# Reading a nanobody interface with acylphosphatase, edit by edit

The target was acylphosphatase.

Target sequence: MKRLRIRISGKVQGVFYRASAQAKAKELGLNGWVQNEEGGSVLIEAEGEDQKLQRMVEWCQVGPGAAQVEQVETQEVQPQGVSGFEVRR

Starting nanobody: QVQLVESGGGLVQAGGSLRLSCAASGFTVSDEIMAWFRRAPGKEREFVAAITLSGDETFYTDSVKGRFTISRDHAKNTVSLQMNSLRPEDTAVYYCAAYVRRLVGTITVYTPYWGQGTRVTVSA

Structure prediction before any mutation:
């Protein structure tokens, strides 16, 4: 059980990034959330199995078709033991 | 230093095929996510295909699914885009991209490097 904070920068808001990230995280069996940040980035916290987290980070570098990802940052954070993967507002 | 050099572009008739190649130096293609993007005249650059590190998972934009195949050759340190059943709408400059990672303290950072592009023209 590992948890990552993932920050994605570029043309990533207004391109269905959050909905696509939720779908990918659910496919991988990851729990957590995704939200937009002021300044135009997208922030994800995802927790689950290491291999699934790696696949999530790899997807984040690509994103949905309309996205233009300029940077992804990841940092390990304390797991919270949550279930489900939500889009935050 | 990271360098990406695309080749294989050219003029082809609709229904034809081309194989684009991207030679990488300064990193190993099997260690990073590799992607192809394209920019058609007067349009923004758009995603075409990607191949990931984990299990060589592939992603394609909907308009190229079933026609284009991304692959990599570890021995040659290249990534390729096989483009079949080409249409005039596929006319664009095609760019190879790599998301190269580095560590900054406890943070891992991934940023894309771009090639200069190779032009593909598909005539009716």
């Amino acid at each position: 059980m590992k948890r990552l904070r993932i920050r994605i920068s570029g043309k990533v808001q207004g391109v269905f990034y959050r909905a696509s990230a939720q779908a990918k995280a659910k496919e991988l069996g990851l729990n957590g959330w995704v939200q937009n940040e002021e300044g135009g980035s997208v922030l994800i916290e995802a927790e689950g199995e290491d291999q699934k987290l790696q696949r999530m980070v790899e997807w984040c570098q690509v994103g949905p078709g309309a996205a233009q990802v300029e940077q992804v940052e990841t940092q390990e954070v304390q797991p919270q033991g949550v279930s489900g993967f939500e889009v935050r507002r | 230093q990271v360098q990406l050099v695309e080749s294989g572009g050219g003029l082809v008739q609709a229904g034809g095929s081309l194989r684009l190649s991207c030679a990488a130096s300064g990193f190993t293609v099997s260690d990073e996510i590799m992607a192809w993007f394209r920019r058609a005249p007067g349009k923004e650059r758009e995603f075409v295909a990607a191949i990931t590190l984990s299990g060589d998972e592939t992603f394609y934009t909907d308009s190229v699914k079933g026609r284009f195949t991304i692959s990599r050759d570890h021995a040659k340190n290249t990534v390729s885009l096989q483009m079949n059943s080409l249409r005039p709408e596929d006319t664009a400059v095609y760019y190879c991209a790599a998301y190269v990672r580095r560590l900054v303290g406890t943070i891992t950072v991934y940023t894309p490097y771009w090639g200069q592009g190779t032009r593909v023209t598909v005539s009716a």

All structures and binding effects described here were computed, and none was measured.

## 1. Ser54Asp

Swapped into the starting design, which served as the first reference, Ser54Asp impaired predicted binding. In the binder's CDR2, Ser54 had hydrogen-bonded to Glu58 on a target helix. Aspartate gave up that bonding and formed a salt bridge with target Arg55. Placing a negative charge beside Glu58 probably cost more than the bridge repaid.

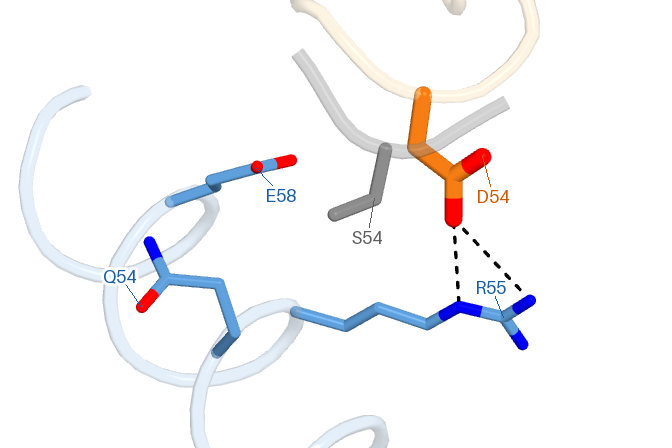
Ser54Asp, with the old side chain in gray, the new one in orange, and target Gln54, Arg55 and Glu58 in blue. In every panel, a dashed line is a polar contact in that particular model; a bond that most other predictions lack is treated as absent in the text.

## 2. Ile107Lys

Variant Ile107Lys, modelled against the target, showed essentially no change in affinity. Lysine at this CDR3 position lay against target strand residues Glu73 and Gln75, as isoleucine had, and added a salt bridge to Glu73. Such bridges often yield little, because both charges must shed water to pair.

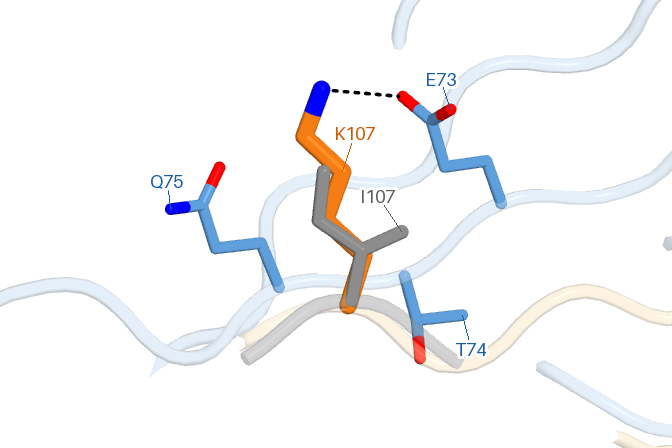
Ile107Lys beside target Glu73, Thr74 and Gln75.

## 3. Ile33Ala

The binder bearing Ile33Ala underperformed the reference in the predictions. Ile33, in CDR1, had rested on target Glu58 and Gln61, whereas alanine reached only Glu58. Binder Ser54 also lost its contacts with target Arg55 and Glu58. A methyl group was probably too small to support the fit against the helix.

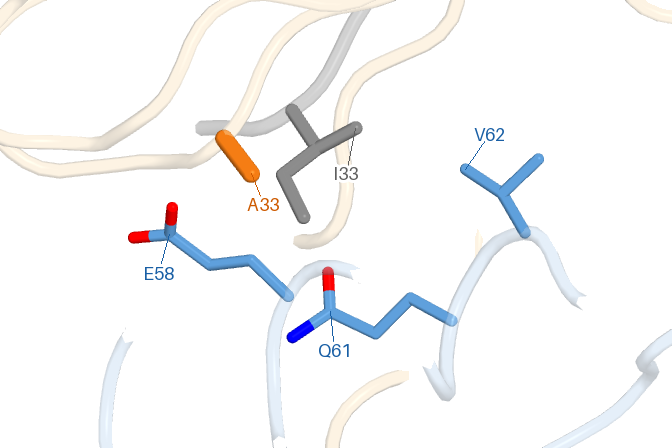
Ile33Ala with target Glu58, Gln61 and Val62.

## 4. Ser54Thr

With Ser54Thr, computed affinity was neither raised nor lowered relative to the reference. Threonine still hydrogen-bonded to target Glu58, although the backbone hydrogen bond moved from Glu58 to Arg55 and the packing against Arg55 disappeared. Another small, neutral side chain seemed acceptable here.

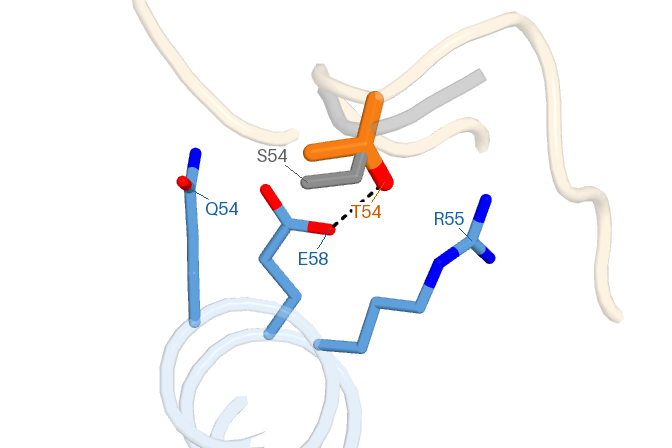
Ser54Thr near target Gln54, Arg55 and Glu58.

## 5. Ile107Leu

Introduced into the reference, Ile107Leu did not appreciably alter predicted binding. Leucine stayed against target Gln75 but lost touch with Glu73. Together with the lysine result, this suggested that contact between binder position 107 and Glu73 mattered little.

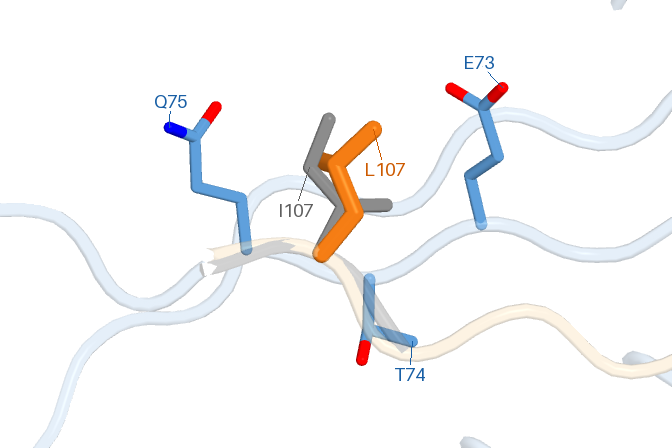
Ile107Leu alongside target Glu73, Thr74 and Gln75.

## 6. Thr108Met

Variant Thr108Met gave about the same modelled affinity as the reference. Both residues joined CDR3 to target Thr74 by a hydrogen bond between backbones, an interaction that many side chains can accommodate.

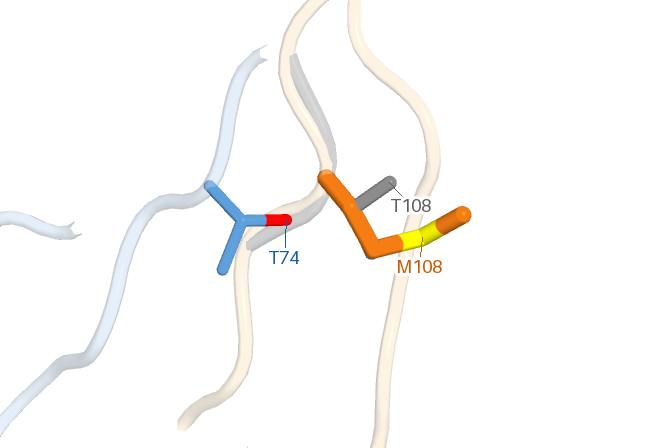
Thr108Met next to target Thr74.

## 7. Pro112Arg

The binder bearing Pro112Arg was predicted to outperform the reference and took its place. Proline, in CDR3, had simply leaned on target Glu70. Arginine kept that contact, paired its backbone with that of Glu70, and hydrogen-bonded to the backbone of target Val69. Proline lacks an amide hydrogen and restricts the chain, so its removal plausibly allowed better pairing with the target strand.

Nearby, binder Tyr99 gained a hydrogen bond to the Val69 backbone and binder Val109 met target Glu73, while binder Thr111 lost its packing against target Gln71.

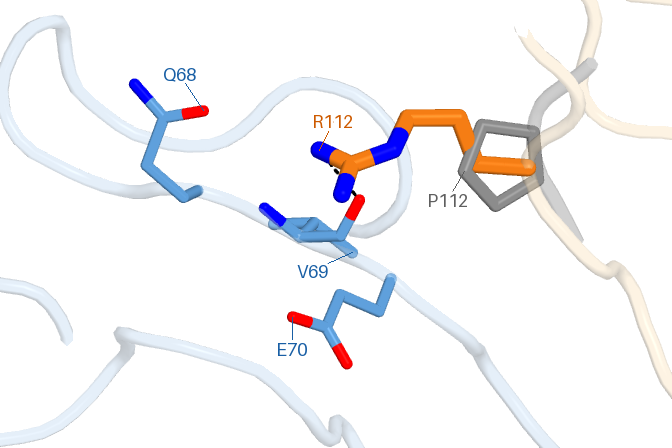
Pro112Arg with target Gln68, Val69 and Glu70.

## 8. Ser54Thr

When Ser54Thr was tried with Arg112 present, expected affinity neither rose nor fell. This time threonine stayed against target Arg55 but lost serine's hydrogen bonds to Glu58. Those bonds therefore appeared dispensable, which pointed to charge as aspartate's earlier difficulty.

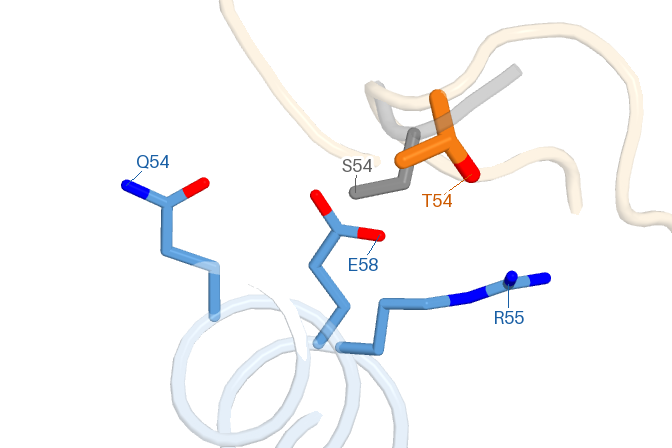
Ser54Thr beside target Gln54, Arg55 and Glu58.

## 9. Ile33Leu

Placed in the reference, Ile33Leu left predicted binding much as it was. Leucine preserved the contacts with target Glu58 and Gln61 and also reached Val62. Rearranging the same hydrophobic bulk brought no evident benefit.

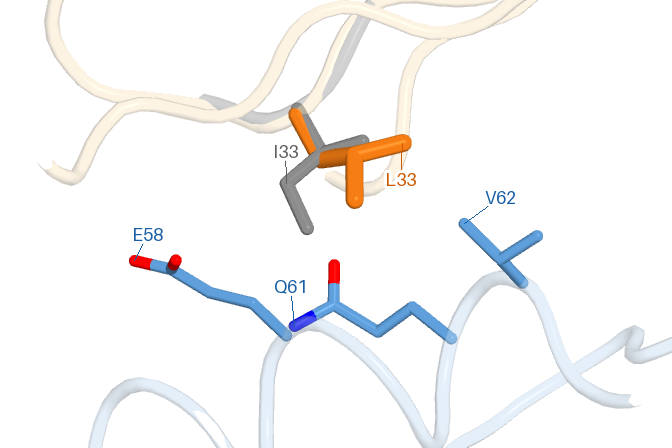
Ile33Leu near target Glu58, Gln61 and Val62.

## 10. Leu53His

For variant Leu53His, the calculation showed no real change in affinity. Leu53, in CDR2, had lain against target Glu58, and histidine did likewise while adding a hydrogen bond to it. That bond may only have replaced one the glutamate could make with water.

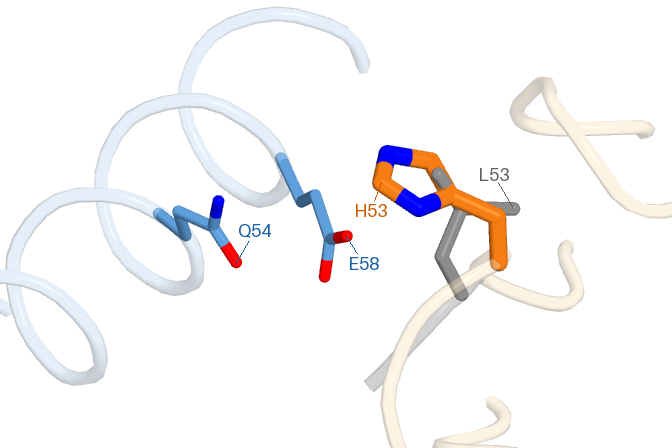
Leu53His with target Gln54 and Glu58.

## 11. Leu53Gln

The binder bearing Leu53Gln performed like the reference in the predictions. Glutamine only grazed target Gln54 and Glu58, so leucine's closer contact with Glu58 had apparently contributed little.

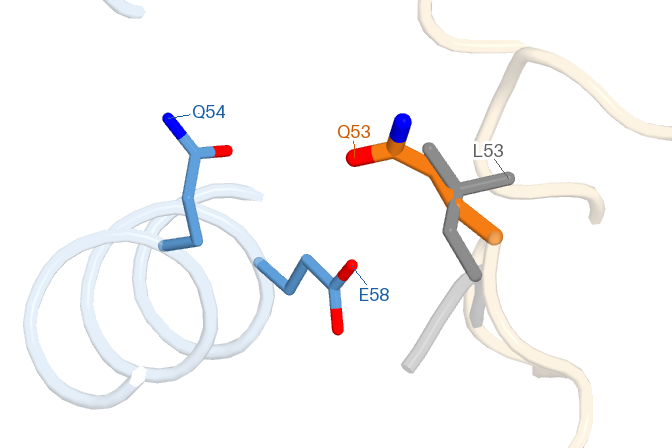
Leu53Gln near target Gln54 and Glu58.

## 12. Arg112Val

With Arg112Val, computed affinity stayed level with the reference, which kept its arginine. Valine lost the hydrogen bond to target Val69 but retained both the packing and the backbone pairing with Glu70. This supported the inference that the gain in trial 7 came from replacing proline, with little owed to arginine's charge or length.

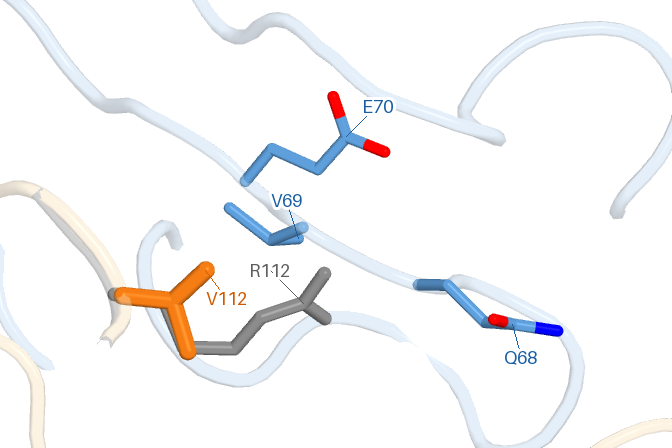
Arg112Val alongside target Gln68, Val69 and Glu70.

## 13. Tyr99Leu

Swapped into the reference, Tyr99Leu weakened predicted binding. This CDR3 tyrosine had spanned the target's helix and strand, touching Gln61 and Val69 and hydrogen-bonding to the backbone of each. Leucine kept only the packing against Gln61. The ring's reach and the hydroxyl probably both helped, though this edit could not separate them.

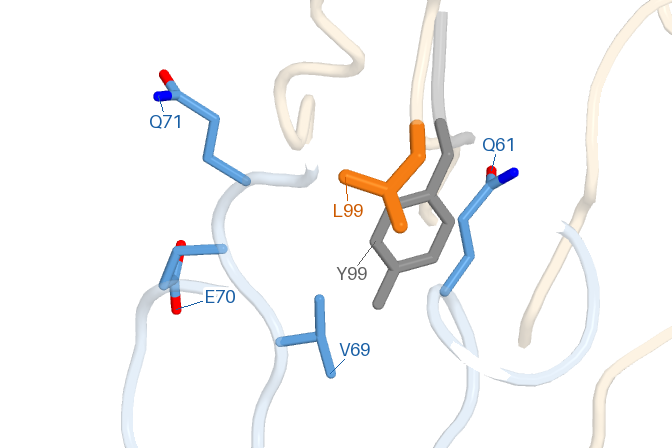
Tyr99Leu with target Gln61, Val69, Glu70 and Gln71.

## 14. Leu53Pro

Variant Leu53Pro showed a gain in modelled affinity and became the reference, carrying Arg112 with it. Proline sat against target Glu58 as leucine had, and neighbouring binder Ser54 acquired a hydrogen bond to target Gln54. Since histidine and glutamine had made no difference, proline's ring may have helped by holding CDR2 in a suitable shape.

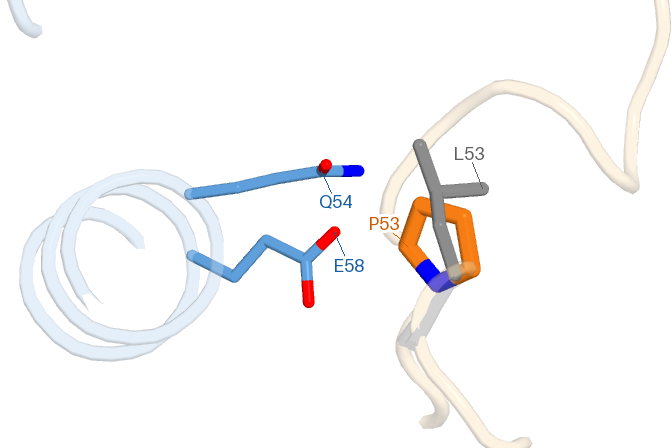
Leu53Pro beside target Gln54 and Glu58.

## 15. Thr108Val

The binder bearing Thr108Val was predicted to perform much like the reference. Valine replaced the hydroxyl with a methyl group, and the main-chain hydrogen bond to target Thr74 persisted. As with methionine, the backbone seemed to do the work.

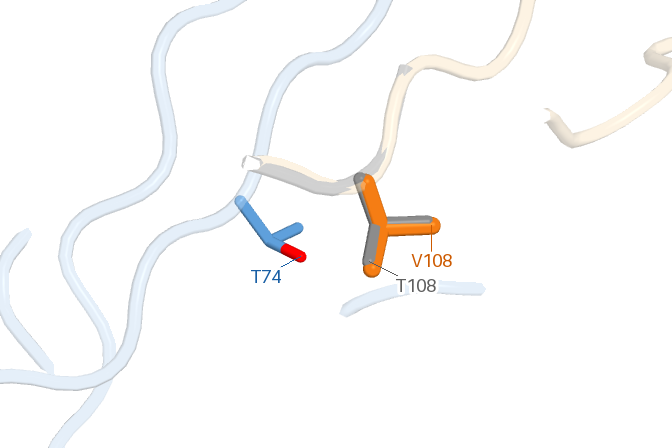
Thr108Val next to target Thr74.

## 16. Ile33Val

With Ile33Val, computed affinity was raised, and the edit joined Pro53 and Arg112 in the reference. Isoleucine had by now been touching target Val62 as well as Glu58 and Gln61. Valine kept the latter contacts, while binder Ala50 settled against Val62 and binder Ser54 against target Arg55. Binder Glu57 also came near the like-charged target Glu27.

A slightly smaller side chain may have let CDR2 seat better while preserving the Gln61 contact that alanine had lost.

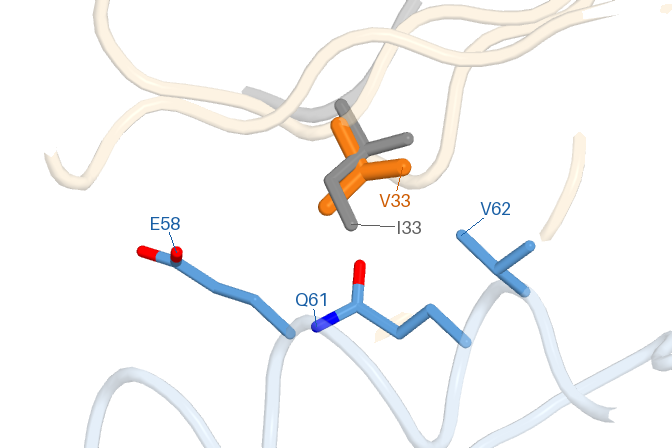
Ile33Val with target Glu58, Gln61 and Val62.

## 17. Thr111Ser

Introduced into the reference, Thr111Ser made no appreciable difference to predicted binding and was not kept. Either residue at this CDR3 position merely brushed target Glu70 and Gln71, so the missing methyl group presumably had little role.

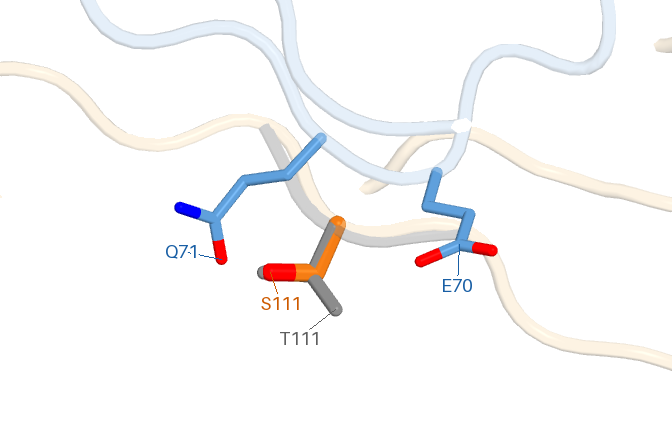
Thr111Ser near target Glu70 and Gln71.

## The resulting design and the target's preferences

The best design was Ile33Val/Leu53Pro/Pro112Arg. It was predicted to bind far better than the start, and its interface was modelled with confidence.

Final sequence: QVQLVESGGGLVQAGGSLRLSCAASGFTVSDEVMAWFRRAPGKEREFVAAITPSGDETFYTDSVKGRFTISRDHAKNTVSLQMNSLRPEDTAVYYCAAYVRRLVGTITVYTRYWGQGTRVTVSA

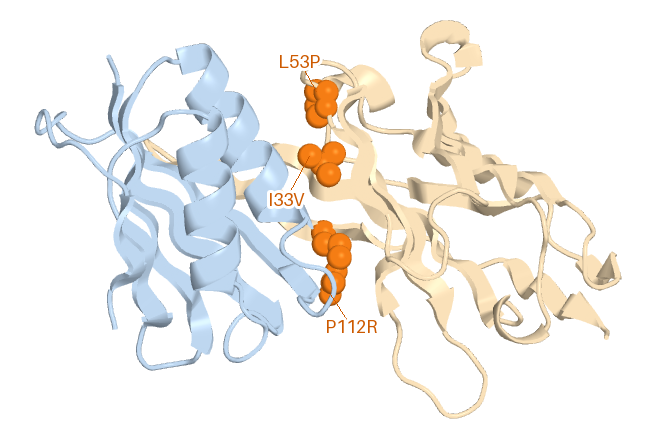
The final complex, with the target in pale blue, the binder in pale orange, and the side chains of Ile33Val/Leu53Pro/Pro112Arg as orange spheres.

Along the target's strands, the predictions favored backbone pairing, with binder positions 108, 110 and 112 meeting target Thr74, Val72 and Glu70. Arginine or valine served at binder position 112, and positions 107, 108 and 111 tolerated the replacements tried. Binder Tyr99 and Tyr110 linked strand to helix, although only Tyr99 was tested.

Against the target's helices, the predictions favored a medium hydrophobic residue at binder position 33, with valine doing best, along with proline at 53 and a small, neutral serine or threonine at 54. Binder Phe47, Ala50 and Phe59 covered target Val62, and binder Glu57 formed salt bridges with target Lys24 and Arg55, but these positions were never varied.

The binder residues to avoid, by these predictions, were alanine at 33, aspartate at 54, leucine at 99 and proline at 112. Close fit and a suitable backbone appeared to count for more than an added salt bridge or side-chain hydrogen bond.